# Substitutions in a minibinder against human myoferlin

Our target was human myoferlin, with this sequence: IDPFTADAGHTEFTDEVYQNESRYPGGDWKPAEDTYTDANGDKAASPSELTCPPGWEWEDDAWSYDINRAVDEKGWEYGITIPPDHKPKSWVAAEKMYHTHRRRRLVRKRKKDLTQTASSTAR

We started from this minibinder: DEEDEEIIKFLKDAIKLLLELLGKDKFKIVAKEFLKDSKKALEFVEKIPDMPESQKKKAKIILALIAAFVQELNLSKKEAEELFEEVLKEQ

This is the structural model for those sequences.
Amino acid sequence: IDPFTADAGHTEFTDEVYQNESRYPGGDWKPAEDTYTDANGDKAASPSELTCPPGWEWEDDAWSYDINRAVDEKGWEYGITIPPDHKPKSWVAAEKMYHTHRRRRLVRKRKKDLTQTASSTAR
Amino acid sequence: DEEDEEIIKFLKDAIKLLLELLGKDKFKIVAKEFLKDSKKALEFVEKIPDMPESQKKKAKIILALIAAFVQELNLSKKEAEELFEEVLKEQ
């Protein structure tokens, strides 16, 4: 964060994506059909596909798991899907044998780079 | 317990879906086998003639969920039987 930018309203943004896994009840976890989703469970781009938008630069060096939520020590939260439902209605931090879905939130901060945008268009 | 009510709702929904998938006659057989041994209920579903494989897979997932919920709630066979009969009677 640079207080000397020309934009007095310097903006920081946290991108997010959820990593999803599913299983047969009591089975091993494996990547879900939609491995990466937004918070609503709708398909989203993977972290490797998410590029910093024009005029922005990454503040964080890498994507990280958000453990500052009601999640387990590795960042997972757990839910149940019963056909035909494809998305859990609620999430809990403690795994049970009947949980068929888990997800964890990945986050990465970016900041607006007004100097770079202005410089690159030099006119 | 507060969570027990939510788990019971999931269990009933799973039993209702099983009834919808199998129809009354097969559901009664599967429920009877499940109360004896959940693995035997899964074996019966696998051997159902004229049932599409996708439907068999769905029914087996639902049975596994039912078993997991019954275990979590620590239900007796009588209590589980009552839930199966309650769902059947609502038809």

Nothing was measured in a laboratory, and every structure and outcome here was a computed prediction.

## p.Phe69Tyr

We began with p.Phe69Tyr, in the binder's fourth helix, and predicted affinity was far lower. Phe69 had rested against the target's Ile80 and Tyr98, whereas tyrosine kept only Tyr98. Some contacts formed elsewhere, but the binder's Phe10 and Leu17 lost theirs. The added hydroxyl was probably a poor match for this greasy patch.

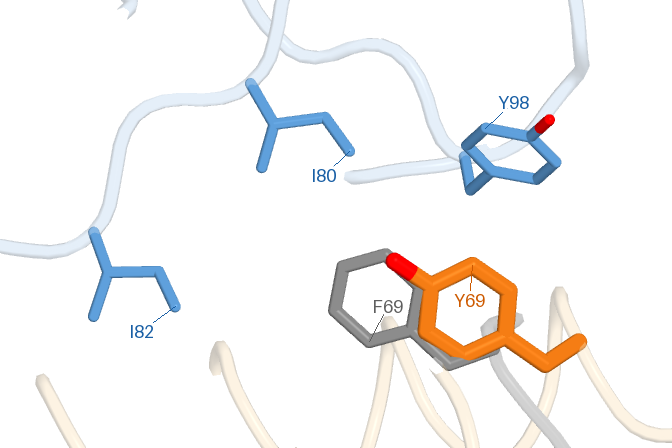
The p.Phe69Tyr site, with the old side chain in gray, the new one in orange, and target residues Ile80, Ile82 and Tyr98 in blue. Throughout, dashed lines are the polar contacts of just the one model drawn; only those that persist from model to model count as bonds in the text.

## p.Ala68Tyr

Next door, p.Ala68Tyr made the design far less likely to bind, by the model. The small alanine had sat against the target's Met97 and Tyr98, and with tyrosine the binder could not be placed reliably. Perhaps there was no room for a large, rigid ring.

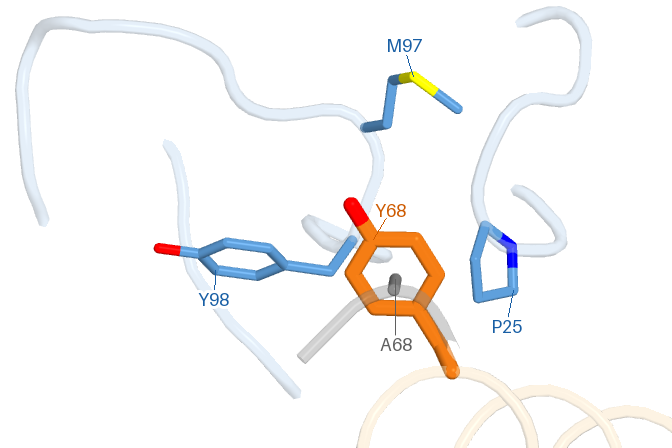
The p.Ala68Tyr site with target residues Pro25, Met97 and Tyr98.

## p.Lys60Glu/p.Leu65Gln/p.Phe69Leu

With p.Lys60Glu/p.Leu65Gln/p.Phe69Leu, all in the fourth helix, the modelled interaction got much weaker. Lys60 had made a backbone hydrogen bond to the target's Tyr24, while Leu65 and Phe69 together covered its Pro25, Ile80 and Tyr98. No convincing arrangement of the complex remained. Putting polar glutamine in a hydrophobic patch was a plausible cause, but its effect could not be separated from the charge reversal or the lost ring.

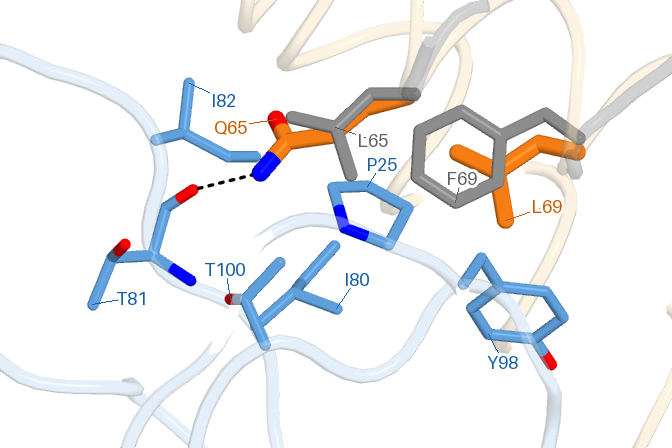
The p.Leu65Gln/p.Phe69Leu sites with target residues including Pro25, Ile80, Ile82 and Tyr98.

## p.Ala64Ile

On the same helix, p.Ala64Ile was expected to reduce affinity sharply. Alanine had fitted against the target's Tyr24 and Pro25. Isoleucine held only Pro25, and the binder's Leu17 also came away from target Pro83. This suggested a close approach, where a branched side chain could push the partners out of alignment.

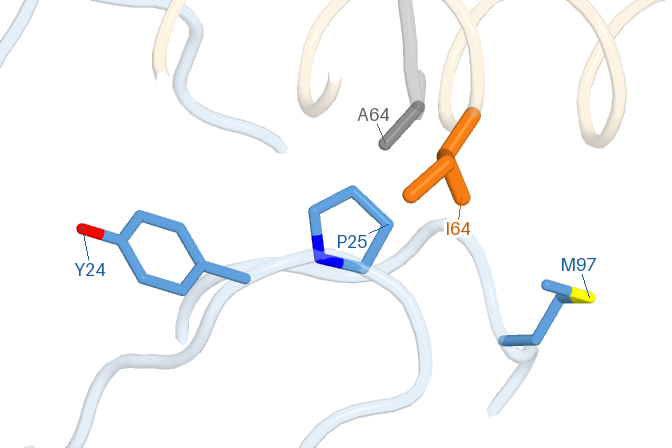
The p.Ala64Ile site with target residues Tyr24, Pro25 and Met97.

## p.Lys40Ser/p.Phe69Leu/p.Lys89Glu

Then came p.Lys40Ser/p.Phe69Leu/p.Lys89Glu, which was predicted to weaken binding. Binder positions 40 and 89, in the third and fifth helices, had no lasting contact with the target before or after. Leu69 kept the target's Tyr98 but missed Ile80, and nearby contacts shuffled. The missing ring was the natural suspect, although it was not tested alone.

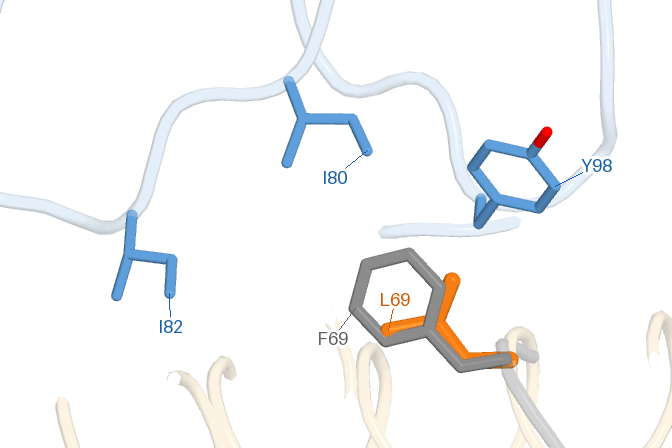
The p.Phe69Leu site with target residues Ile80, Ile82 and Tyr98.

## p.Lys60Val

What about p.Lys60Val, in the fourth helix? Predicted affinity was lower. Valine still touched the target's Tyr24, but the backbone hydrogen bond disappeared, as did the contact between binder Leu17 and target Pro83. Valine, a poorer helix former than lysine, may have shifted the local geometry enough to break that bond.

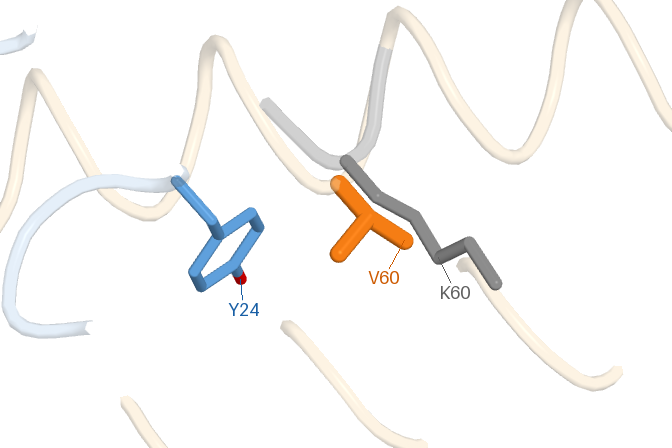
The p.Lys60Val site beside the target's Tyr24.

## p.Phe69Trp

Back at position 69, p.Phe69Trp left the modelled interaction far weaker. Where phenylalanine had met the target's Ile80 and Tyr98, tryptophan gave no dependable placement of the binder. Being aromatic was apparently not enough, and the double ring may simply have been too large.

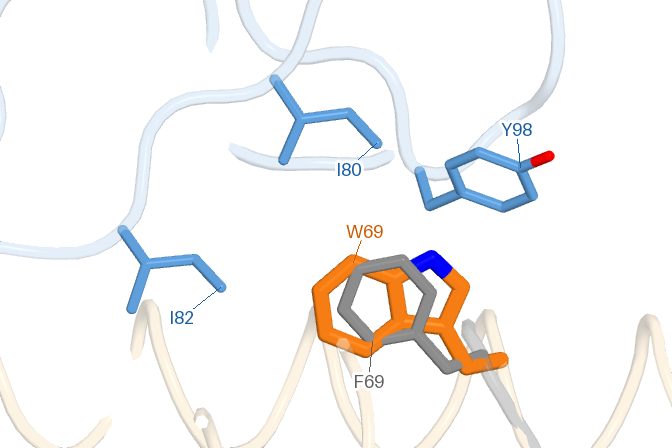
The p.Phe69Trp site with target residues Ile80, Ile82 and Tyr98.

## p.Ala68Phe

The design carrying p.Ala68Phe was much less likely to bind, by the model. As with tyrosine, replacing the alanine beside the target's Met97 and Tyr98 left the binder's position uncertain. Since this happened without a hydroxyl, the ring itself seemed to be the difficulty.

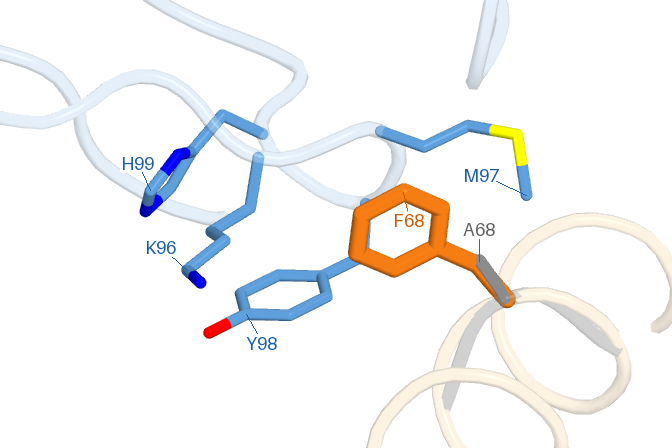
The p.Ala68Phe design laid onto the earlier design's pose, with target residues Lys96, Met97, Tyr98 and His99.

## p.Leu65Lys

One helical turn away, p.Leu65Lys was predicted to weaken binding greatly. Leucine had lain against the target's Pro25 and Tyr98, and with lysine no trustworthy complex emerged. A likely reason was the cost of taking a charged group out of water and burying it among those rings.

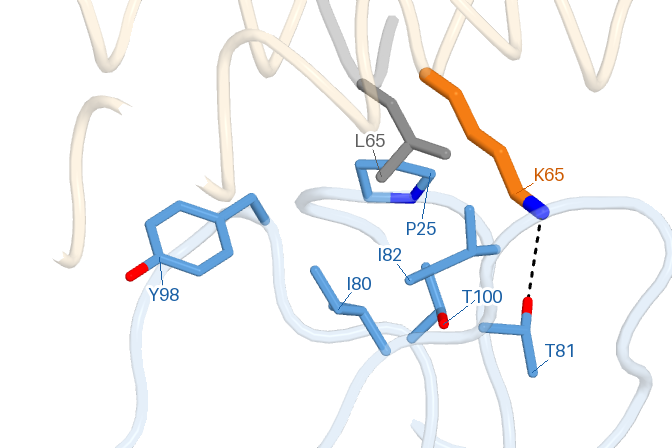
The p.Leu65Lys site with target residues including Pro25, Ile80, Ile82 and Tyr98.

## p.Phe69Leu/p.Gln71Lys/p.Glu81Lys

For p.Phe69Leu/p.Gln71Lys/p.Glu81Lys, predicted affinity came out far lower. Leu69 again lost the target's Ile80, although the binder's Leu65 picked it up. Lys71 leaned on target Met97, which glutamine had only grazed, and binder position 81, in the fifth helix, made no regular contact. The contacts did not explain why the drop exceeded that of p.Lys40Ser/p.Phe69Leu/p.Lys89Glu. Our running best, the parent sequence, was still the starting design.

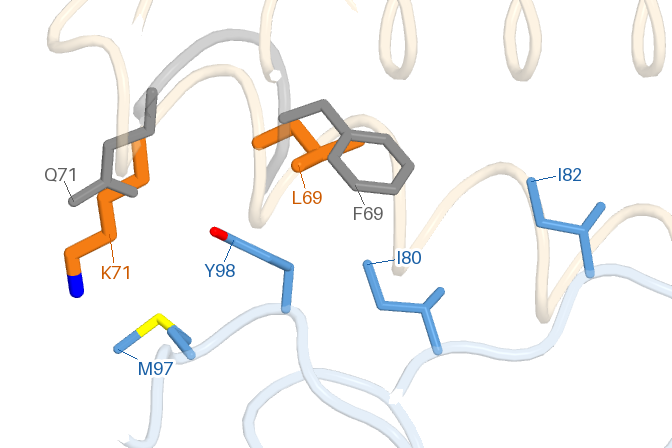
The p.Phe69Leu/p.Gln71Lys sites with target residues Ile80, Ile82, Met97 and Tyr98.

## p.Leu17Ser

Over in the first helix, p.Leu17Ser was expected to enhance affinity. Leucine had pressed against the target's Pro83, whereas serine made a hydrogen bond to that proline's backbone. The binder's Ile61 and Ile62 now reached Pro83 too, and its Ala14 took over from Phe10 against target Ile82. Either the new bond or the room freed for this target loop could have helped. This design became the parent sequence.

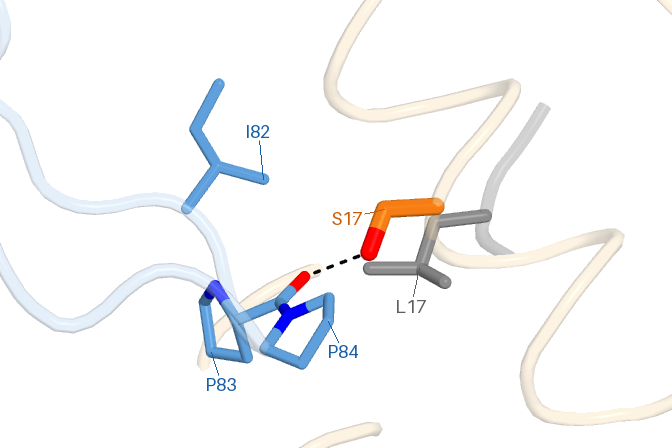
The p.Leu17Ser site with target residues Ile82, Pro83 and Pro84.

## p.Ala68Leu

On that background, p.Ala68Leu made the modelled interaction stronger. In the parent sequence, alanine touched only the target's Tyr98, but leucine reached Pro25 and Met97 as well. The binder's Glu3 gained a salt bridge with target Lys96, and its Ile7 and Ile61 met target Tyr98 and Pro25, respectively. Leucine could probably adapt to a space that flat rings could not, though those had been tried before Ser17 was present. The substitution was carried forward.

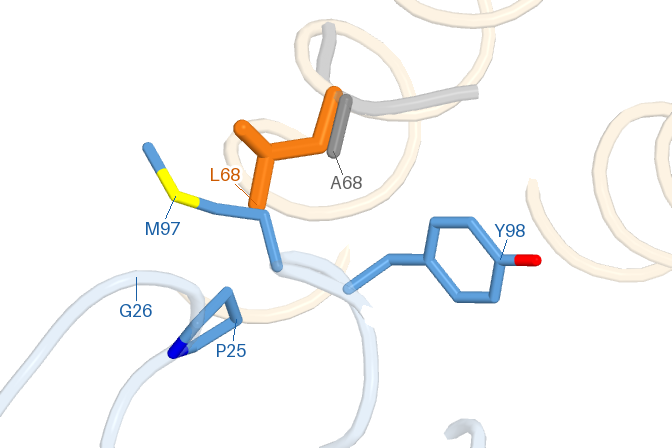
The p.Ala68Leu site with target residues Pro25, Gly26, Met97 and Tyr98.

## p.Phe10Tyr

With p.Phe10Tyr, in the first helix, predicted affinity was about the same. The ring stayed on the target's Ile80 and added a hydrogen bond to its Ser90. That bond may only have replaced one with water, for little net gain. The parent sequence kept Phe10.

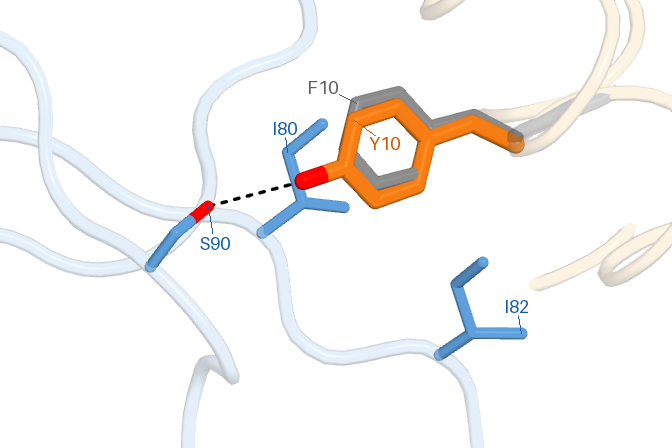
The p.Phe10Tyr site with target residues Ile80, Ile82 and Ser90.

## p.Lys58Tyr

In the fourth helix, p.Lys58Tyr left the design about as likely to bind, by the model. Lysine had lain along the target's Pro83, and tyrosine extended the contact to Pro84. Covering more of this loop seemed to add little, and Lys58 stayed.

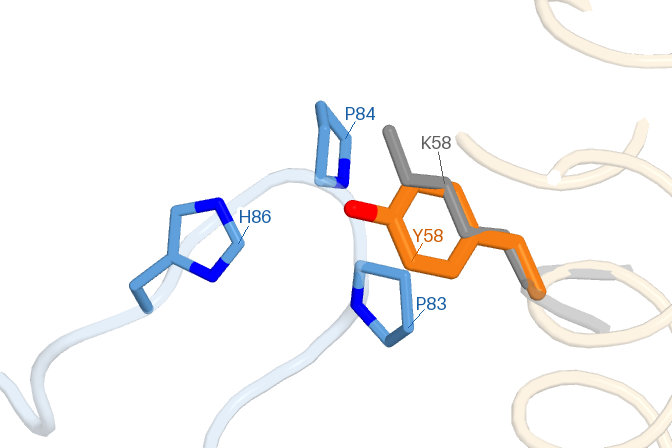
The p.Lys58Tyr site with target residues Pro83, Pro84 and His86.

## p.Leu42Val

The third-helix substitution p.Leu42Val had no clear effect on predicted binding. Neither side chain consistently reached the target. The binder's Leu65 lost its contact with target Tyr98, at no apparent cost, and the parent sequence was unchanged.

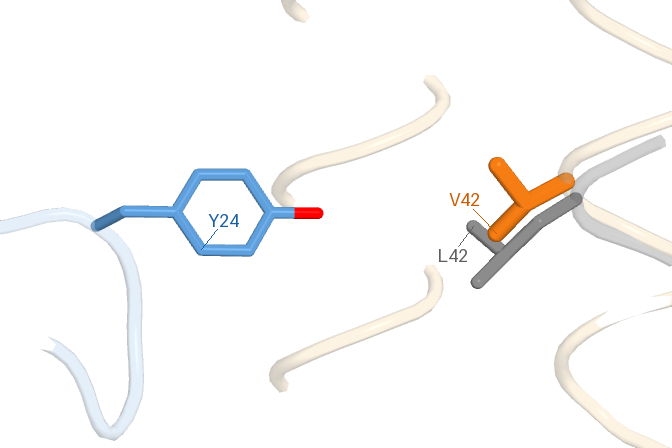
The p.Leu42Val site with the target's Tyr24.

## p.Ile7Val/p.Asp13Glu/p.Ile61Trp

Together, p.Ile7Val/p.Asp13Glu/p.Ile61Trp were predicted to strengthen binding. In the first helix, Val7 preserved the contact with target Tyr98. Glu13 settled against target Ile82, which aspartate had only brushed, and formed a salt bridge with the target's Lys89, though it also approached the like-charged Asp85.

In the fourth helix, Ile61 had touched the target's Tyr24, Pro25 and Pro83. Tryptophan kept those, added Arg23 and Thr100, and made a hydrogen bond to the backbone of Thr81. Its broad ring and NH donor looked well suited to bridging these target loops, but this design could not assign credit. All three substitutions entered the parent sequence.

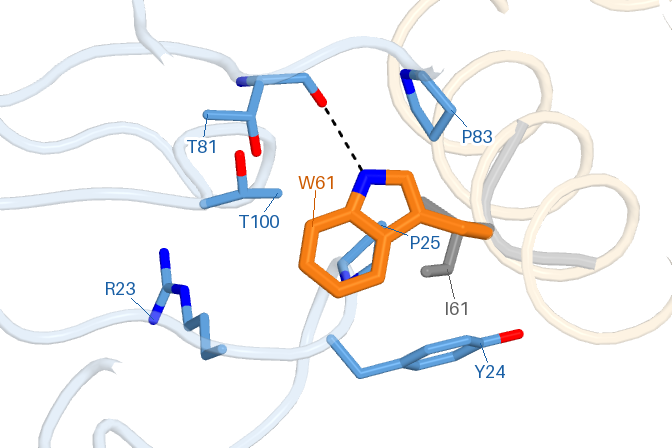
The p.Ile61Trp site with target residues Arg23, Tyr24, Pro25, Thr81, Pro83 and Thr100.

## p.Phe10Leu/p.Leu42Glu/p.Ile62Phe

After p.Phe10Leu/p.Leu42Glu/p.Ile62Phe, the modelled interaction got weaker. Leu10 kept the target's Ile80 and added Ile82, while Glu42, like the leucine in this parent sequence, only skimmed target Tyr24. Phe62 lost isoleucine's hold on target Pro83. The binder's Glu13 also lost its salt bridge, and its Ala14 left target Ile82. The fit around that loop may have been disturbed, but no single substitution could be blamed, and none was kept.

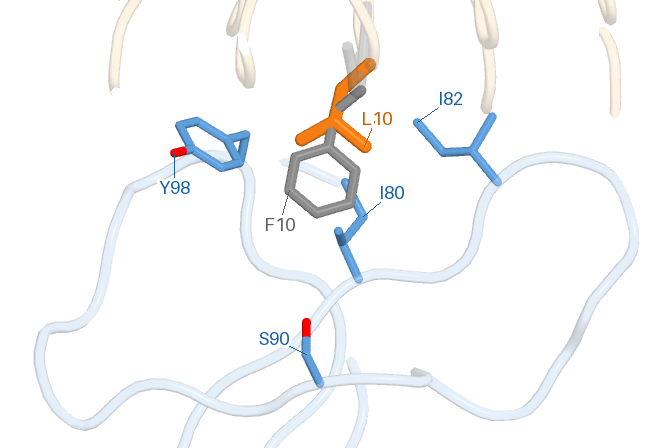
The p.Phe10Leu site with target residues Ile80, Ile82, Ser90 and Tyr98.

## p.Glu13Asp

The reversion p.Glu13Asp left predicted affinity essentially unchanged. The shorter aspartate hardly reached the target's Ile82 and gave up both the attraction to its Lys89 and the repulsion from its Asp85, effects that may have cancelled. This pointed to Trp61, or possibly Val7, as the source of the earlier gain. Glu13 remained in the parent sequence.

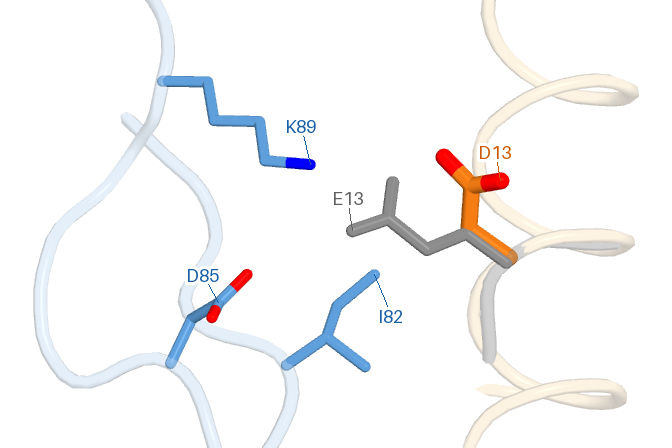
The p.Glu13Asp site with target residues Ile82, Asp85 and Lys89.

## p.Glu6Ala/p.Ser17Ala/p.Leu42Val

The combination p.Glu6Ala/p.Ser17Ala/p.Leu42Val was expected neither to enhance nor to reduce affinity appreciably. Binder position 6 stayed out of regular contact, and Val42 lost a faint touch on target Tyr24. Ala17 gave up the hydrogen bond and merely grazed the target's Ile82 and Pro83, while binder Ala14 also left Ile82. So serine's advantage over leucine may have owed more to size than to its hydroxyl, although the accompanying substitutions left room for doubt. The parent sequence stood.

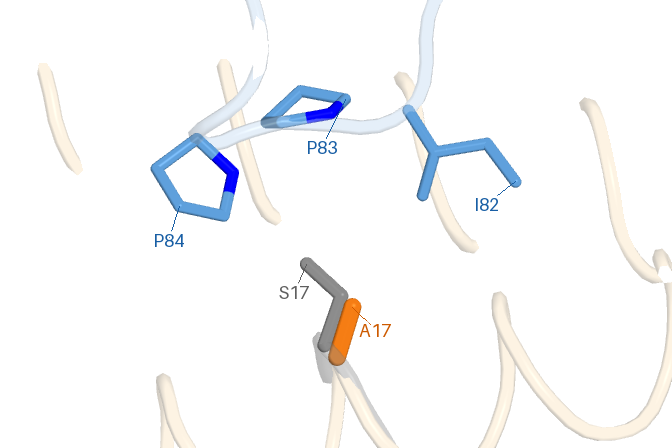
The p.Ser17Ala site with target residues Ile82, Pro83 and Pro84.

## What this target wanted

The best design overall carried p.Ile7Val/p.Asp13Glu/p.Leu17Ser/p.Ile61Trp/p.Ala68Leu. Its predicted affinity was far higher than at the start, and its interface was modelled with confidence.

Its sequence was: DEEDEEVIKFLKEAIKSLLELLGKDKFKIVAKEFLKDSKKALEFVEKIPDMPESQKKKAKWILALIALFVQELNLSKKEAEELFEEVLKEQ

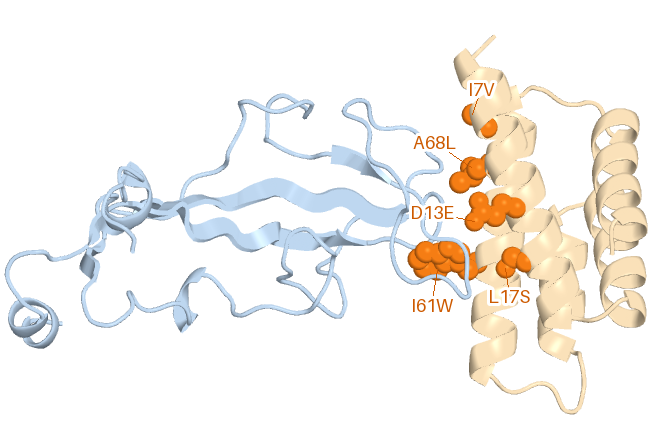
The whole final complex, with the target in pale blue, the binder in pale orange, and side chains that differed from the start as orange spheres.

So what did the predictions favor? They favored a largely hydrophobic fourth helix, closely fitted to the target's loops. The binder's Trp61 spanned the target's Tyr24 and Pro83 loops, with Ile62 beside Pro83, while its Leu65, Leu68 and Phe69 gathered around target Tyr98. The preferred side chains were a small alanine at 64, leucine at 65 and 68, and a plain phenyl ring at 69, with Lys60 preserving its backbone hydrogen bond.

In the binder's first helix, the predictions favored a small residue at 17 and accepted phenylalanine or tyrosine at 10 and either acid at 13. Its Glu3, along with Glu72 in the fourth helix, paired with target Lys96, though neither was tested by substitution. The things to avoid, by the model, were valine at 60, a bulky branch at 64, a charge and perhaps any polar group at 65, an aromatic ring at 68, and a larger, more polar or probably even smaller side chain at 69.